# Reshaping a minibinder against NadR

The target is the transcription repressor NadR from Chryseomicrobium, possibly a single domain of it, and the starting design is a 67-residue minibinder. Every structure and every effect on binding described here is computed, and none is measured.

Target sequence: MVMRKKGQERREWILQKLAENGIAVKGAELAEAANVSRQVIVNDINLLKVAGHPIVATSQGYVLFSESTSNKVRERVVCFHLPENTMDELHTIVDCGVVVEDVTIEHPVYGEISAQVMVSNRNEITSFMTQIKENNATLLLEMTDGTHLHWLTADSQDKIDAAKEALRHKGYLIEN

Starting design: SPPAENYLTLDVRIRMADRRGRRYPLDVRMPAAGALDAIFAIADELRAEGFRILSIDLVYRLHRRPQ

Modelled complex:
Amino acid sequence: MVMRKKGQERREWILQKLAENGIAVKGAELAEAANVSRQVIVNDINLLKVAGHPIVATSQGYVLFSESTSNKVRERVVCFHLPENTMDELHTIVDCGVVVEDVTIEHPVYGEISAQVMVSNRNEITSFMTQIKENNATLLLEMTDGTHLHWLTADSQDKIDAAKEALRHKGYLIEN
Amino acid sequence: SPPAENYLTLDVRIRMADRRGRRYPLDVRMPAAGALDAIFAIADELRAEGFRILSIDLVYRLHRRPQ
């Protein structure tokens, strides 16, 4: 079936094509499949970039970077510990190959209060904590009895399960 | 020791609803130091005006010190 050439529909198709392959797609291949000129594809890519899609042109073609999460698993956990155990908790998680996206507390008056963290290794944890300290900022978990939540992200469920088991062994994981 | 070259701000989004359930965002940027006190003061003012706070989201932003 010949691909339709309407601009908006074609740009949606391009996004789908780039997402399906997981590897770079050459502009000439897109042009041939959509039955348009190569310049039309270049213009479409530019419009998609302006719209905020993370497309990069490489020597091997166009690559769509989904938010680095196309094969990622994501799970929310509830944790409990005193503030002095924060580094050990975070190290325990990232040592399993898991990213800590955020910290969330539940405030009885204001509801969920969440701060983005996005740490994936010990060096990033040190950098984050140092910047908090140097700027006299307050960590959210200091506002609770030690109870807080994290969104965890990893490239497999096995890594999430390993992090939860490690947290459980240290007494940092709340379940049931 | 020398002062840090960078400084930290906080992007804050307060999500709230009026009495009819209509939802509004309020976006504020502030220095990270003392931010929680300032955020709660804003939230209390909104609650006094009849809004219900649904959530508060924080993003730390690291900036280069300007010359």

Residues numbered above 100 belong to the target, and all others to the binder. The binder's third strand lies along a target strand, with I56 and L58 making backbone hydrogen bonds to E112, S114 and Q116. Further along, V59 packs against Q116, Y60 against F128 and I132, and L62 against Q131.

The binder's helix lies alongside. L36 meets T138, L140 and M143, while F40 contacts Y110, I113 and M143. A43, D44, R47, I53 and I56 also gather around Y110, and D44 forms a hydrogen bond with it. On the first strand, L8 rests against Q131 and N135. Each variant is compared with the baseline, the best design so far.

## L8Y + A43E + D44G

This variant is predicted to be severely damaging, and the starting design stays as the baseline. No reliable bound structure emerges, so only the old contacts offer clues. Tyrosine needs more room than L8 occupies beside Q131 and N135, and glutamate puts a charge where A43 touches Y110. Glycine removes the D44 hydrogen bond and may destabilize the helix. Any of these could be responsible.

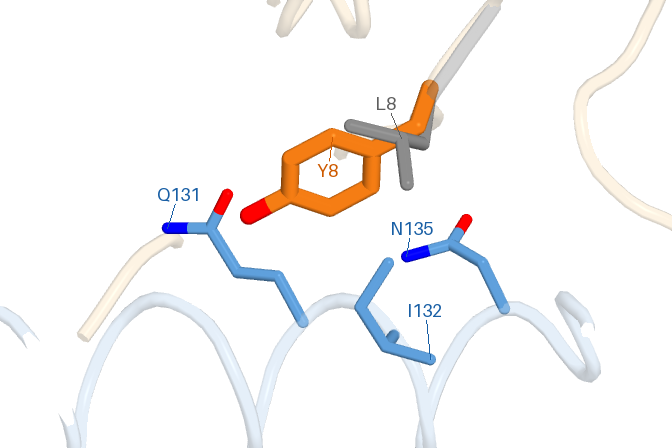
L8Y beside target Q131, I132 and N135, overlaid on the baseline pose, with the old side chain gray, the new one orange and target residues blue. Dashes in these pictures mark polar contacts in a single prediction; the text follows the consensus of the predictions, so the two can differ.

## F40R + L58A + L62Y

Predicted affinity is far lower, and the swaps are discarded. The binder has no dependable placement on the target. Arginine brings a charge to the largely nonpolar site of F40, alanine shortens the side chain that packs against S114 and A115, and tyrosine adds bulk near Q131. Their effects cannot be separated.

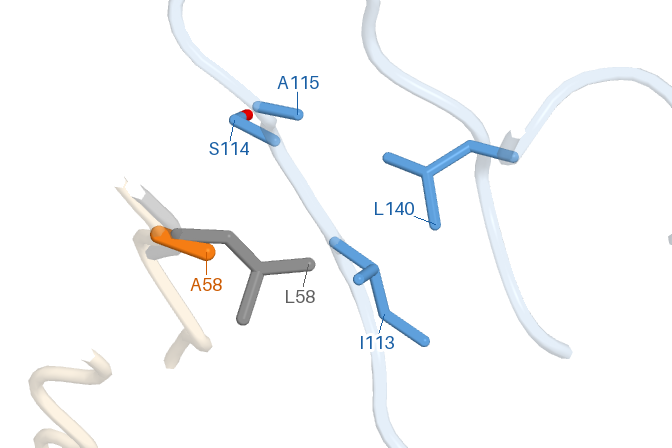
L58A near target I113, S114, A115 and L140, overlaid on the baseline pose.

## L8V + L58N + V59K

These swaps are predicted to be very damaging and are not kept. Again the bound arrangement is uncertain. Asparagine and lysine can still make a strand's backbone hydrogen bonds, but they replace nonpolar side chains that lie against S114, A115 and Q116. That may weaken the pairing, while the shorter V8 may fall short of Q131 and N135.

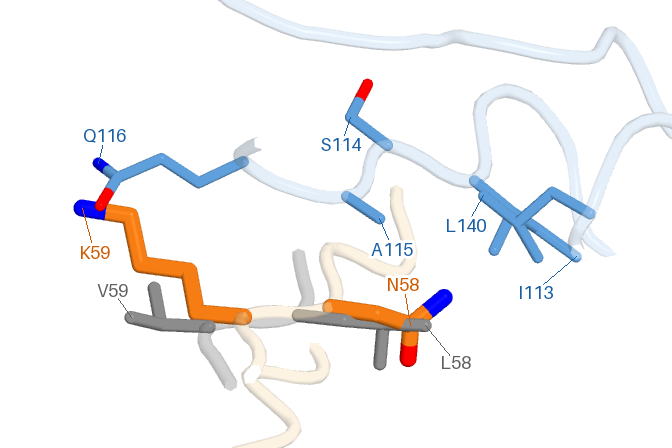
L58N and V59K near target I113 to Q116 and L140, overlaid on the baseline pose.

## A33T

The swap is predicted to be tolerated, with essentially no change, so the baseline keeps alanine. A33 sits in a loop and only grazes N135 and N136, whereas threonine forms a hydrogen bond to the N135 backbone. A bond at the rim of an interface competes with water, which may explain why it adds so little.

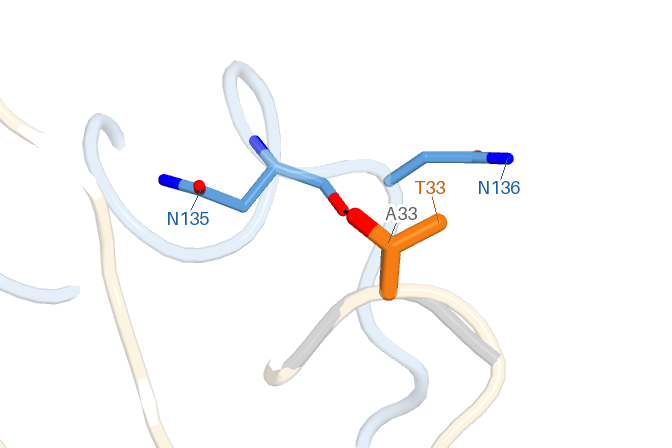
A33T beside target N135 and N136, with the old binder overlaid on the new pose.

## L36M + A43M + L62V

Predicted affinity is lower, and the baseline stands. M36 retains L140 and M143 but loses T138, while M43 and V62 keep their predecessors' partners. Elsewhere, L58 gains contact with I113 as F40 loses it. Looser packing under the helix is a plausible cause, though no single swap can be blamed.

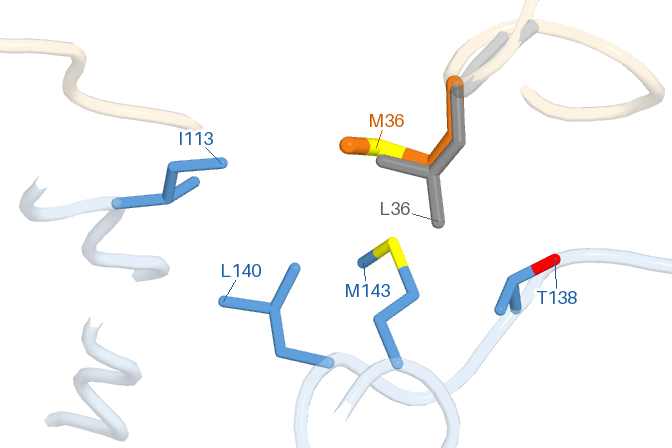
L36M among target I113, T138, L140 and M143.

## S55N + L58A + L62Y

The combination is predicted to be severely damaging and is set aside. It yields no trustworthy complex. S55 only brushes Y110 and E112, and the other two swaps have already appeared together with a similar result. Suspicion therefore falls on L58A, L62Y or both, even without a change to F40.

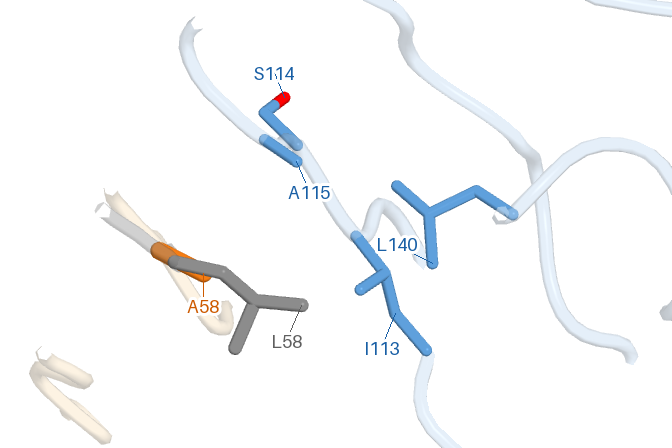
L58A near target I113, S114, A115 and L140.

## D57Y

Predicted affinity is about the same, and the swap is not adopted. D57 hardly reaches S114, while tyrosine packs against both S114 and Q116. Side chains alternate sides along a strand, so position 57 should point away from the nonpolar packing of I56 and L58. Covering this more polar face seems to offer little.

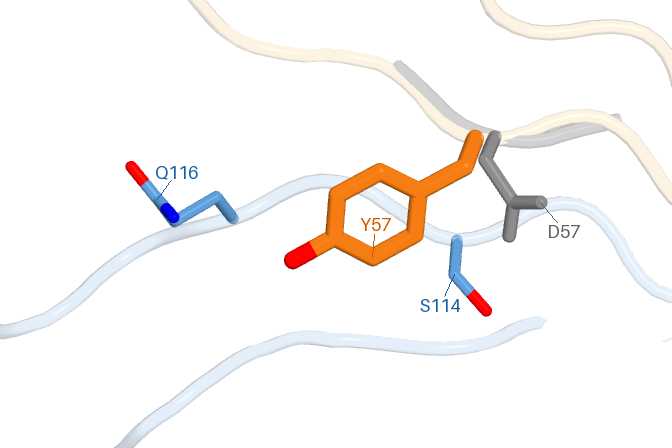
D57Y beside target S114 and Q116.

## L8F + L36M + I53Y

This variant is predicted to be highly damaging, leaving the baseline unchanged. Its position on the target is unresolved. Rings at 8 and 53 could crowd N135 and Y110, respectively. L36M is compatible with a defined complex in an earlier variant, so it is unlikely to be the whole explanation.

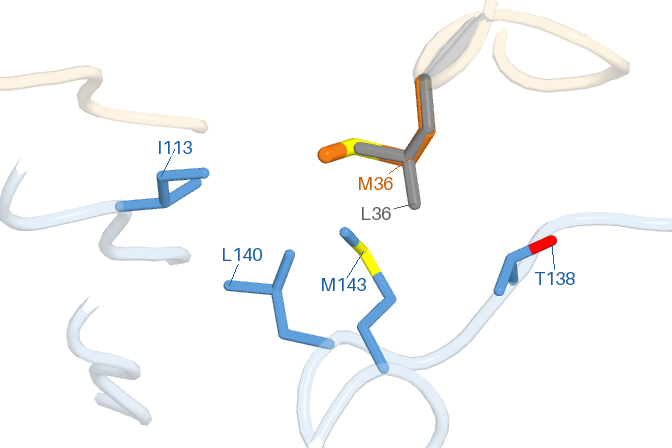
L36M near target I113, T138, L140 and M143, overlaid on the baseline pose.

## V28M + L36F + D57E

Together these swaps are predicted to be advantageous, and all three enter the new baseline. F36 meets the same T138, L140 and M143 as leucine, and L58 gains contact with I113. Position 28, on the second strand, has no lasting target contact before or after, and E57 only skims S114, as aspartate does. The broad phenyl ring may cover its nonpolar patch more fully, but this variant does not isolate its contribution.

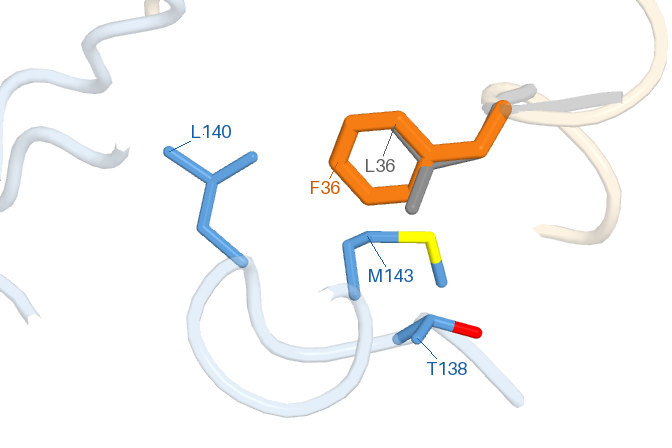
L36F against target T138, L140 and M143.

## F40N

With this single swap, predicted affinity is far lower, so phenylalanine stays. No convincing complex forms. F40 bridges Y110, I113 and M143, and a small polar amide can replace neither its reach nor its nonpolar surface. Because nothing else changes, this is direct evidence that position 40 matters in the modelled interface.

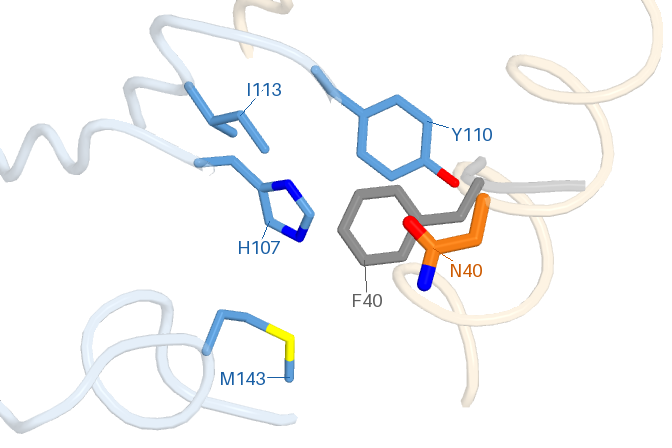
F40N near target H107, Y110, I113 and M143, overlaid on the baseline pose.

## L10A + I42A + L58I

Predicted affinity is higher, and this variant becomes the baseline. Positions 10, on the first strand, and 42, on the helix, make no persistent target contact in either form. I58 preserves the backbone bonds to S114 and Q116 and still packs against A115, but no longer against I113 or S114. Y60 also loses F128, and L62 loses Q131.

These losses do not explain the gain. Isoleucine suits strands and alanine suits helices, so the binder may hold its shape better. Unlike the alanine and asparagine tried at 58, isoleucine also remains bulky and nonpolar.

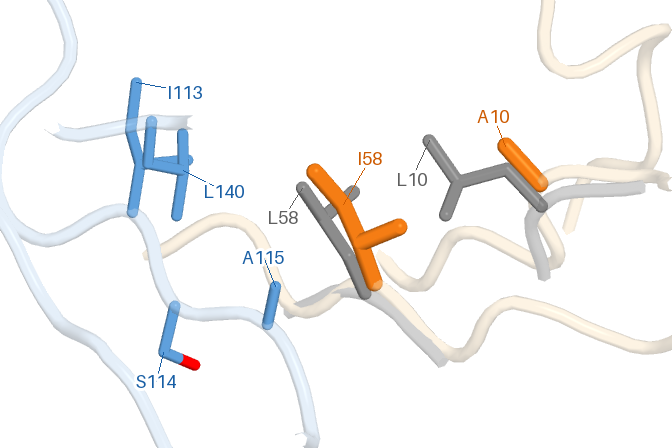
L58I and L10A, shown with target I113, S114, A115 and L140.

## F40M + E57Q + V59T

The trio is predicted to be strongly damaging and is dropped. M40 keeps Y110 but loses I113 and M143, whereas Q57 and T59 have the same contacts as before. Elsewhere F36 gains L139, Y60 gains A137, and A33 loses N136. The broken bridge at position 40 is the likeliest cause, suggesting that a flexible nonpolar chain is a poor substitute for the ring.

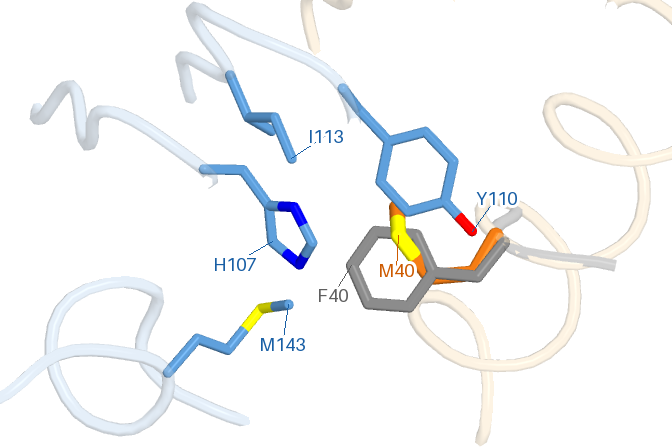
F40M near target H107, Y110, I113 and M143.

## M30V

This swap is predicted to be advantageous and joins the baseline. Neither side chain makes a sustained target contact, so the contacts offer no explanation. Position 30 lies on the second strand, where valine's preference for sheets might steady the binder's fold.

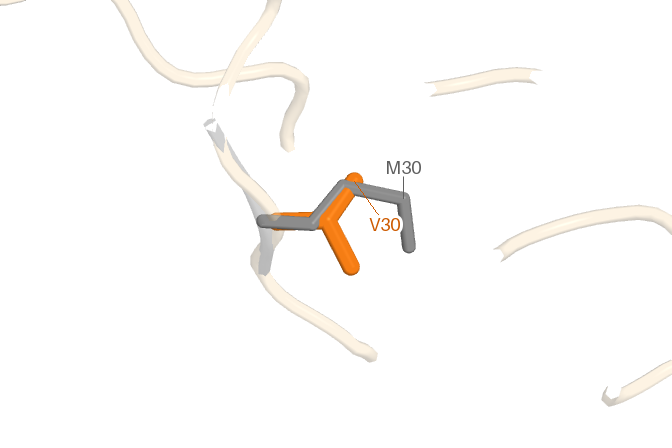
M30V, with no target residue close enough to be drawn.

## F40L + R47A + I53L

Predicted affinity is much lower, and the baseline is retained. L40 holds Y110 and M143 but misses I113. Alanine at 47 gives up arginine's packing against Y110, while position 53 remains a marginal contact. The binder also shifts on the target. Thinner packing around Y110 and I113 could account for the loss, with either helix swap contributing.

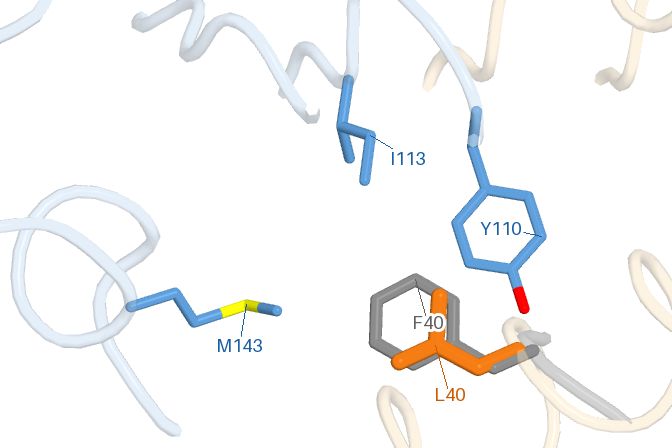
F40L near target Y110, I113 and M143, with the old binder overlaid on the new pose.

## F36Y + F40R + E57D

These swaps are predicted to be severely damaging, and none is carried forward. Y36 forms a hydrogen bond with H107 and keeps M143, but leaves T138 and L140. R40 retains only Y110, and D57 still scarcely touches S114. A33 gains a backbone hydrogen bond with N135. The new polar bonds apparently cannot make up for the lost nonpolar packing.

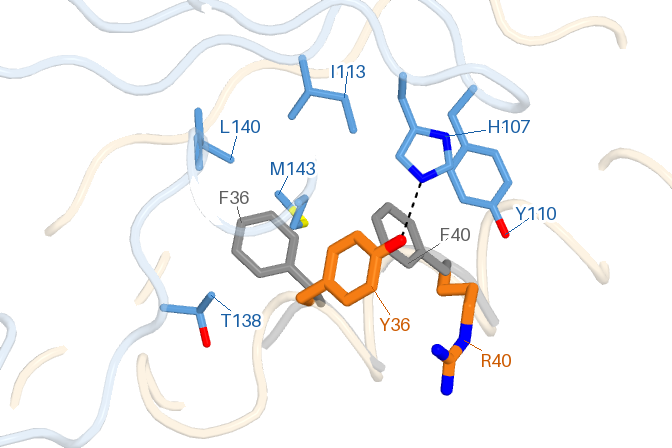
F36Y and F40R among target H107, Y110, I113, T138, L140 and M143.

## The resulting design

The best design carries L10A + V28M + M30V + L36F + I42A + D57E + L58I. Its predicted affinity is far higher than that of the starting design, and its interface is modelled with confidence.

Final sequence: SPPAENYLTADVRIRMADRRGRRYPLDMRVPAAGAFDAIFAAADELRAEGFRILSIEIVYRLHRRPQ

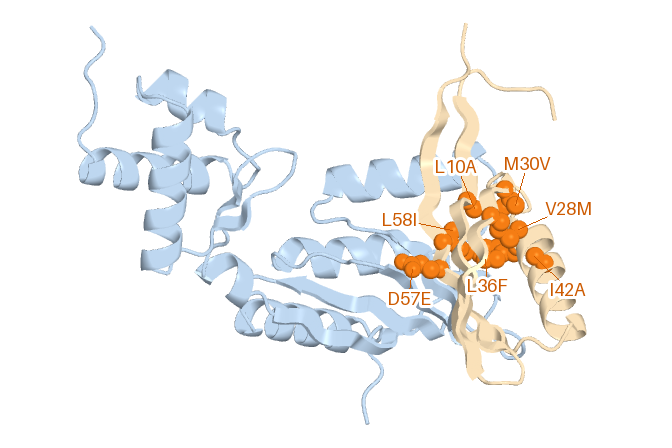
The whole final complex, with the target pale blue, the binder pale orange and side chains that differ from the start as orange spheres.

## What this target wants from a binder

The predictions favor a strand paired with target E112 to Q116, next to a helix that covers a nonpolar patch. The clearest requirement is phenylalanine at binder position 40, spanning Y110, I113 and M143. Every variant that replaces it fares far worse, although only asparagine is tested alone. Phenylalanine at 36, over T138, L140 and M143, and bulky nonpolar residues at 56 and 58 complete the favored core.

Around that core, the best design keeps A43, D44 and R47 against Y110, L8 against Q131 and N135, V59 against Q116, and Y60 against I132. Support for these is weaker, since they are changed only in combinations or not at all.

The predictions argue against small or polar residues at 40 and 58, and against trading nonpolar packing for hydrogen bonds. Added contacts at 33 and 57 bring no clear benefit, whereas valine at 30 shows that a residue away from the target can still raise predicted affinity.